# Nanobody variants against YahA

Target, YahA: MTTKEEQKQIAVTILAQLGGRRFMAMTGSKNMLYDANWLRMDLAKNKSGANQLRITLQDNDTYKMEFYRFTLNRKTFDYKITEKANFEGIYADQLQSIFTEVTGMYTSL

Starting nanobody, numbered sequentially rather than by an antibody scheme: QLQLQESGPGLVKPSETLSLTCTVSGGSISNGDYIWSWIRQPPGKGLEWIGHIEVNGSTDYNPSLENRVTISVDTSKNQFSLKLSSVTAADTAVYYCARFALDLRSLVSSSYRGQGTLVTVSS

Predicted starting complex, target first:
């Protein structure tokens, strides 16, 4: 379906704007997942306490960046989401700097 | 009307592999907002989380079981499955599959659990 290919292209574009393979190597970010208009990744341990990041392409051609902690409560078998940082109206050239500001991790040398 | 239906043999011999399939209907397993889980309840005991899988193949397992457990997803059949190797009588339990939905807008997770299937490990 062309819709799934478009979703993939959105995610590939977001990852490229973050720095692609260099970003992943520098930050330890992994397990890329995409759906609809967003890219999600697992984050290495960082100063924010977030373990996941979702970046969404919004209708106005800006990004939303959601840093959150996702955990399993093994006693209740419920997953818990705790927001760590949230940004809207983000342009592509801001993705790397916001990532560094929140996580303390550099995306390039 | 989402439905999750566990299926597989109800009797498994010790040392063999327990194999279960969860068939999802009324919804798509390919949704990236969902986490697909296996849970069990041994007789007279509390619920025990076995592990989960996401549609991209990412898994996480209960450390006490991780050497023996494999969870996989088959998007073409709208199913996910559990394999637990080298079973003993301690693995006798009611096994449940479950869906957990993540909603970043509301910061609320929700769950839907199947009706469960008893698997007995006996000689």

All structures and binding effects described here were computed, not measured.

## F100T

The mutation modeled was F100T, in the binder's CDR3, and it appeared to enhance binding. F100 had rested against the target's F77 and Y79, whereas threonine touched only Y79. Since the design improved despite giving up an aromatic contact, a compact side chain may fit this spot better than a large ring. F100T was carried forward.

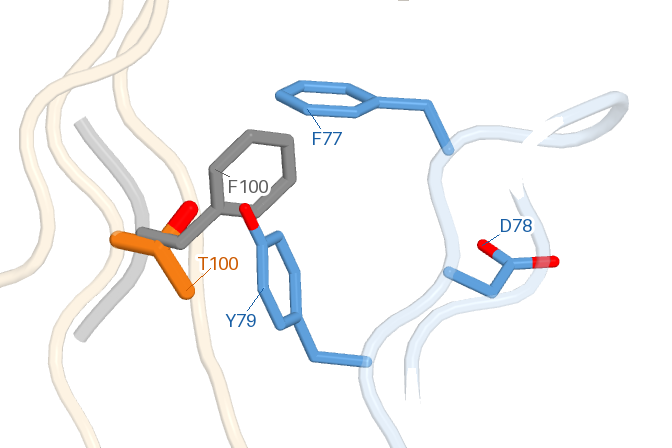
F100T near target F77, D78 and Y79, with the old side chain in gray, the new one in orange and target residues in blue. In every panel, a dashed line is a polar contact in that particular model; the text counts only contacts that most of the models share.

## L104Q

The binder was changed by L104Q in CDR3, and predicted binding fell sharply. Leucine had lain across the target's R54, E66, Y68 and I81; with glutamine, no reliable bound arrangement emerged. Even charged residues offer nonpolar surface along their stems, and an amide probably suited this patch less well than a hydrocarbon. L104 was kept.

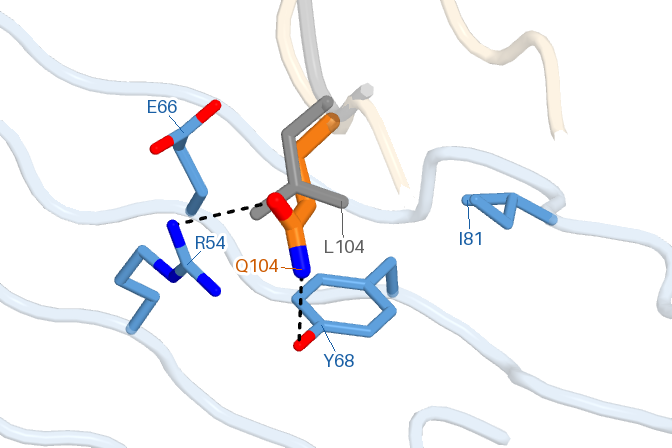
L104Q with target R54, E66, Y68 and I81.

## L107P

Calculations indicated that L107P, in CDR3, disfavored complex formation. Leucine had packed against target E83, while proline only grazed Y79, K80 and I81. Binder S109 gained a backbone-to-backbone hydrogen bond with target Y79, but binder D33 came close to the like-charged target D35. Proline restricts the backbone and may have shifted the loop as well as reducing its packing. The mutation was dropped.

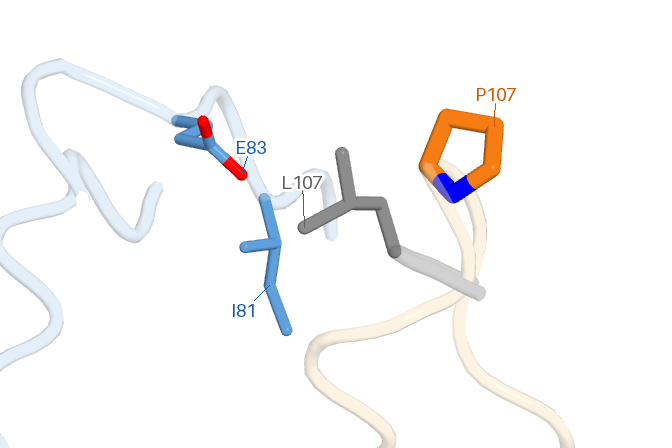
L107P beside target I81 and E83.

## S58T

Modeling S58T, in CDR2, suggested stronger binding. Serine had scarcely reached N31, in a target loop, whereas threonine packed against it. The added methyl group plausibly filled a small gap while preserving the hydroxyl. S58T joined F100T in the best design so far.

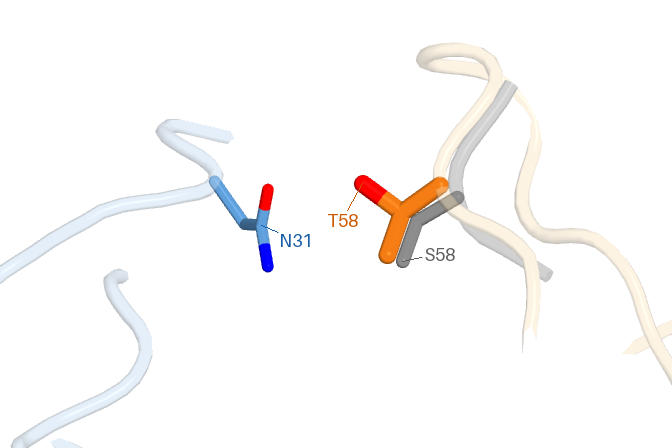
S58T beside target N31.

## L104E

The CDR3 mutation L104E brought a large loss in predicted binding. In the best design so far, leucine contacted the target's R54, Y68, F70 and I81, but the glutamate variant could not be placed with confidence. Although R54 might seem a natural partner for an acid, burying a charge against nonpolar residues, close to target E66, probably cost too much. Leucine stayed.

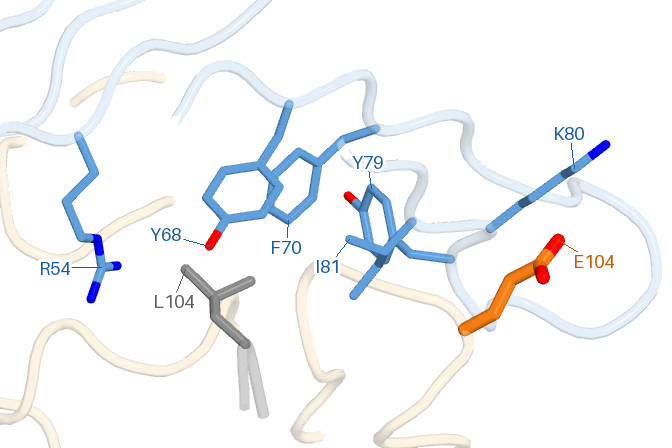
L104E laid onto the earlier design's pose, with target R54, Y68, F70 and I81.

## L107Y

In the calculations, L107Y in CDR3 was roughly neutral toward complex formation. Leucine had touched target Y68 and I81 in the current model; tyrosine touched I81 and E83, and binder L104 gained contact with target E66. The position seemed able to accommodate a larger side chain without profiting from it. L107 was retained.

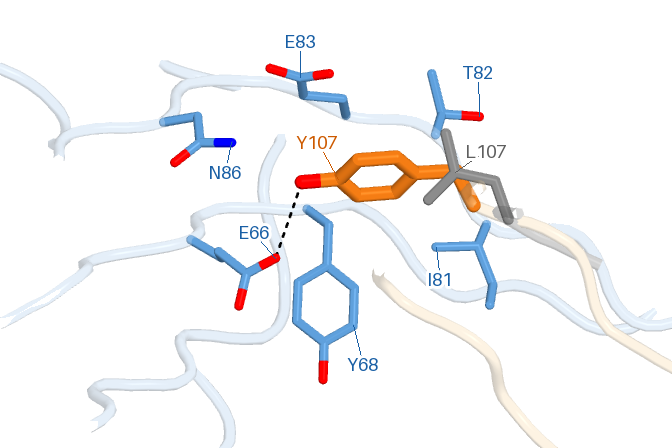
L107Y with target E66, Y68, I81 and E83.

## N56Y

When N56Y was modeled in CDR2, it appeared to impair binding. Asparagine had hydrogen-bonded to the backbone of target M32 and packed against L33. Tyrosine preserved the packing but lost the hydrogen bond, suggesting that extra surface could not replace a short, well-placed amide. The variant was set aside.

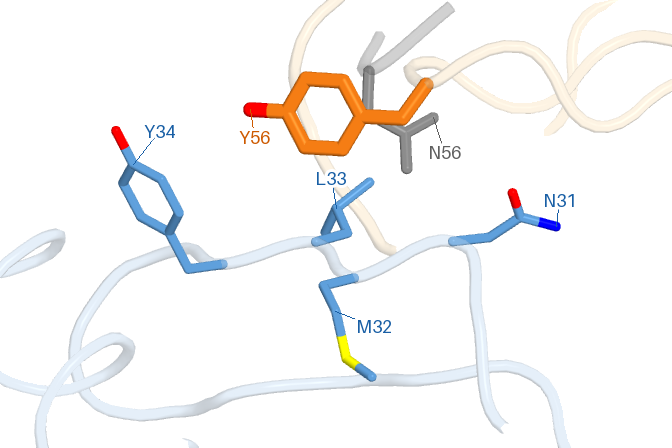
N56Y with target N31, M32, L33 and Y34.

## S109H

The binder received S109H in CDR3, and weaker predicted binding followed. Like serine, histidine hydrogen-bonded to the backbone of target Y79 and packed against that residue. Binder framework residue P63 also gained contact with target R74. These contacts did not explain the decline, and the mutation was not adopted.

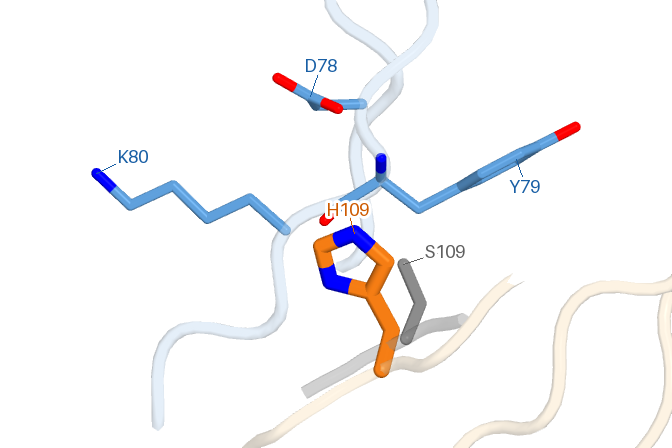
S109H alongside target D78, Y79 and K80.

## I35T

Calculations indicated that I35T, in CDR1, strongly disfavored the complex. Isoleucine had rested on target Y79, and the threonine variant yielded no dependable binding geometry. Both side chains branch at the beta carbon, but threonine is smaller and more polar, so nonpolar coverage of the aromatic ring was probably what mattered. I35 was kept.

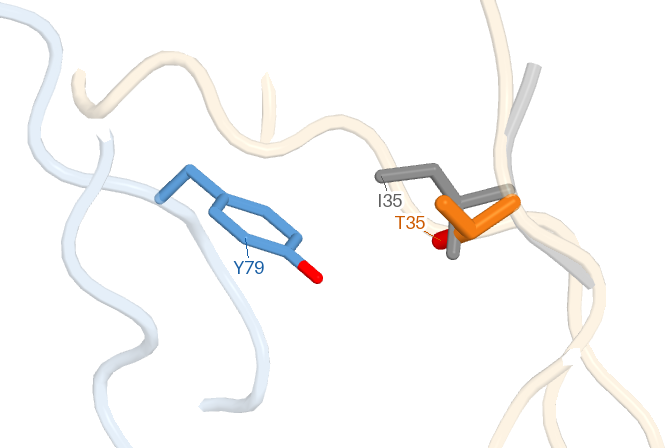
I35T laid onto the earlier design's pose, next to target Y79.

## G32W

The modeled CDR1 mutation G32W appeared to impair binding severely. The glycine backbone had hydrogen-bonded to target D35; with tryptophan, the binder's placement became uncertain. There may have been no room for the indole, or the loop may have needed a conformation that glycine adopts more easily. Glycine remained.

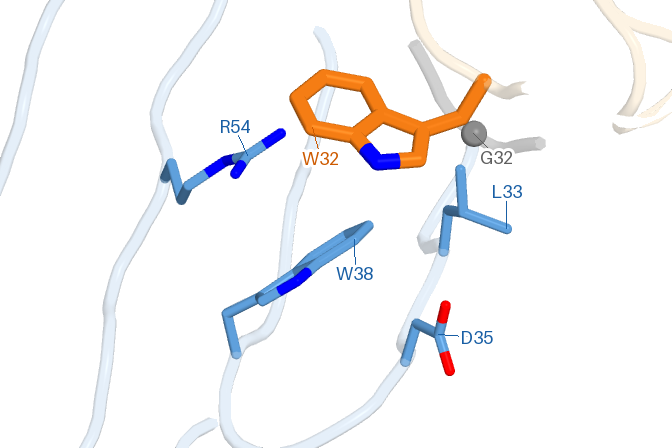
G32W with target L33, D35, W38 and R54.

## V108T

The binder was changed by V108T in CDR3, and predicted binding improved. Both residues only brushed target I81, so the contacts offered no explanation. Threonine has nearly the shape of valine, and its hydroxyl might be better suited to a position so little covered by the target. V108T was carried forward with F100T and S58T.

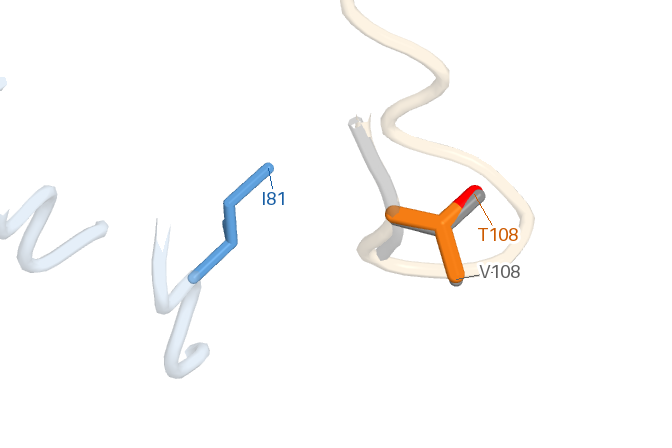
V108T near target I81.

## N56V

By calculation, N56V in CDR2 greatly disfavored complex formation. In the best design so far, asparagine hydrogen-bonded to the backbones of target N31 and M32 and touched L33. Valine packed against N31 and L33, but its side chain could form no hydrogen bonds.

Nearby contacts shifted as well. Binder G32 switched its backbone hydrogen bond from target D35 to R40, and binder E54 approached the like-charged target D42. Binder V55 gained contact with target L33, while binder T58 lost its contact with target N31. Together with N56Y, this suggested that the amide helped hold CDR2 in register with the target loop. N56 stayed.

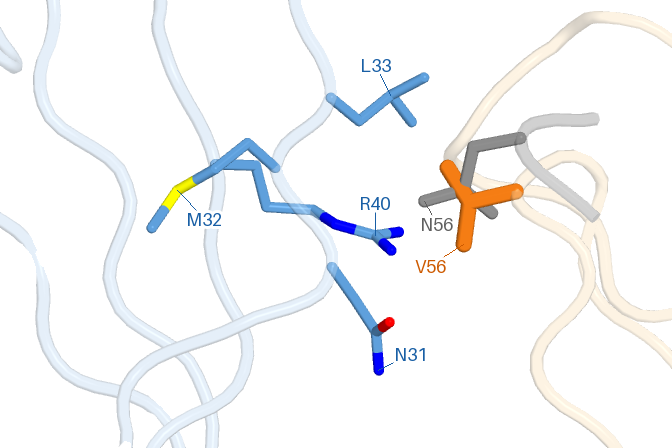
N56V with target N31, M32, L33 and R40.

## S109T

Modeling S109T, in CDR3, pointed to enhanced binding. Serine's contact in the current model was a hydrogen bond to the backbone of target Y79. Threonine kept this and added packing against Y79 and I81, so its methyl group probably supplied useful nonpolar contact without displacing the hydroxyl.

Other shifts may have contributed. Binder I35 gained contact with target F70, and binder S37 packed against target F77 and hydrogen-bonded to Y79. Binder L47, L102 and L104 lost contact with target F77, Y79 and F70, respectively. S109T became part of the best design so far.

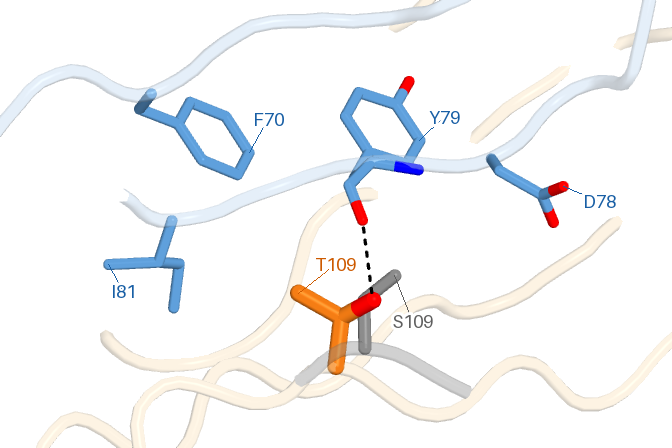
S109T with target F70, D78, Y79 and I81.

## T109N

Changing the same position by T109N led to a steep drop in predicted binding. Asparagine still hydrogen-bonded to the backbone of target Y79 but no longer packed against Y79 or I81. Contacts between binder T58 and target N31, and between binder A98 and target F77, also disappeared. As with histidine, the hydrogen bond alone seemed insufficient, and a small hydroxyl-bearing side chain appeared to fit best. T109 was retained.

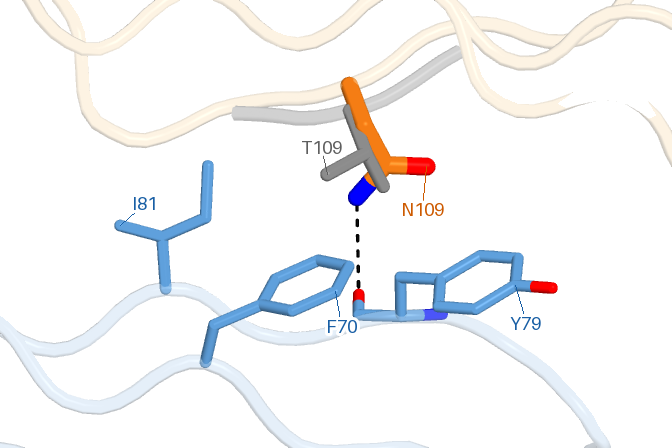
T109N with target F70, Y79 and I81.

## L104K

Calculations indicated that L104K, in CDR3, disfavored the complex. Lysine preserved leucine's packing against target R54, E66 and Y68 and added a salt bridge to E66. However, it lost contact with target I81, and binder L107 lost contact with target E83. Its long hydrocarbon stem may have partly imitated leucine, which would fit a milder setback than those of glutamine and glutamate. Leucine again stayed.

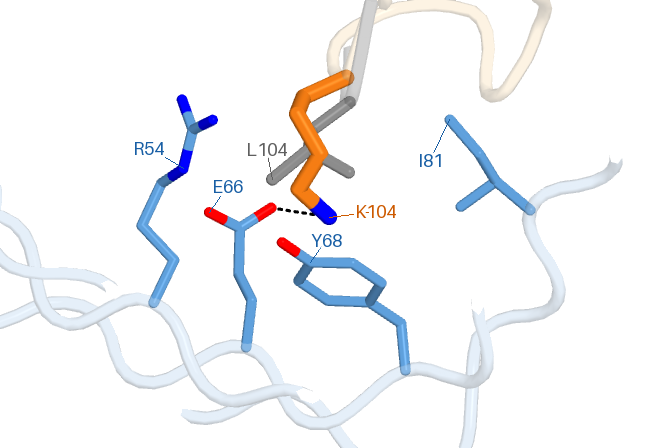
L104K with target R54, E66, Y68 and I81.

## T100L

When modeled, T100L in CDR3 appeared to weaken binding greatly. Leucine kept threonine's contact with target Y79 and also reached F70. Meanwhile, binder I35, S37 and P63 lost their packing against target Y79, F77 and R74, respectively. With phenylalanine also ranking below threonine, bulk here probably hindered the seating of neighboring residues. T100 was kept.

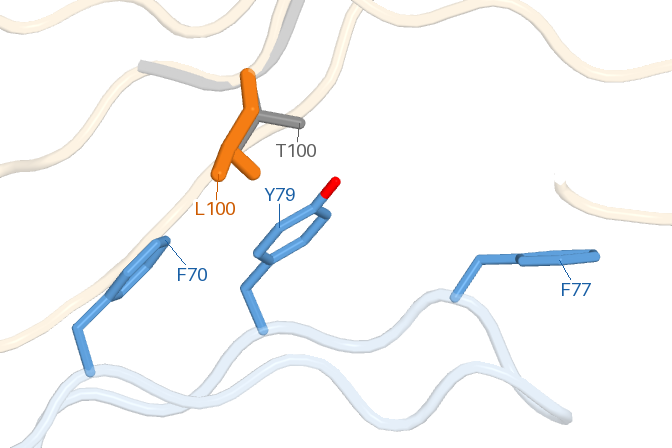
T100L with target F70, F77 and Y79.

## L102Y

The binder was changed by L102Y in CDR3, and predicted binding declined. Tyrosine retained leucine's contacts with target F70 and I81, added Y68 and hydrogen-bonded to R40. Around target F77, binder L47 gained contact while binder S37 and A98 lost it. The larger ring may have made its local gains at the expense of the wider fit. The mutation was not kept.

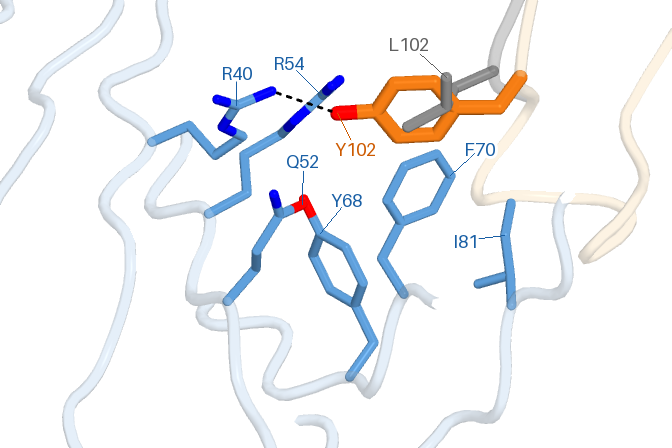
L102Y with target R40, Y68, F70 and I81.

## S58T+F100T+V108T+S109T

The best design overall carried S58T+F100T+V108T+S109T. It ranked far above the starting nanobody in predicted binding, and its interface was modeled with confidence.

Final nanobody: QLQLQESGPGLVKPSETLSLTCTVSGGSISNGDYIWSWIRQPPGKGLEWIGHIEVNGTTDYNPSLENRVTISVDTSKNQFSLKLSSVTAADTAVYYCARTALDLRSLTTSSYRGQGTLVTVSS

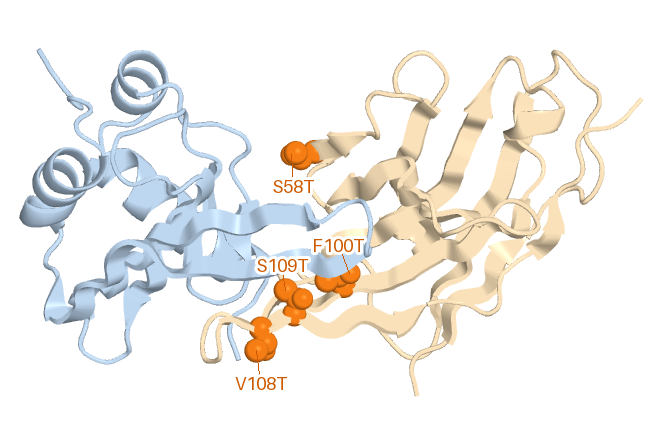
The whole final complex, with YahA in pale blue, the binder in pale orange and the side chains of S58T+F100T+V108T+S109T as orange spheres.

## What the predictions favored against YahA

The predictions favored close nonpolar packing across the target strands bearing Y68, F70, F77, Y79 and I81. Binder I35, L102 and L104 each outperformed every replacement tried, with the largest losses coming from threonine at 35 and glutamine or glutamate at 104. Next to target Y79, threonine was preferred at binder positions 100 and 109, and at 109 it combined packing with a hydrogen bond to the target backbone.

Along target N31 to D35, the models favored binder G32 for its backbone hydrogen bond, N56 for its amide and T58 for a little extra packing. Binder position 107 accepted leucine or tyrosine, and 108 preferred threonine to valine for unclear reasons. The final model also had salt bridges from binder D33, E54 and D60 to target R54, R40 and R74, respectively. Binder S37 and H52 hydrogen-bonded to target Y79, and binder W49 lay against target L72, R74 and F77, although none of these positions was varied.

The predictions argued against bulk at binder positions 32, 100 and 102, proline at 107, loss of the amide at 56, and histidine or asparagine at 109. A new salt bridge or hydrogen bond did not improve predicted binding when existing packing was lost along with it.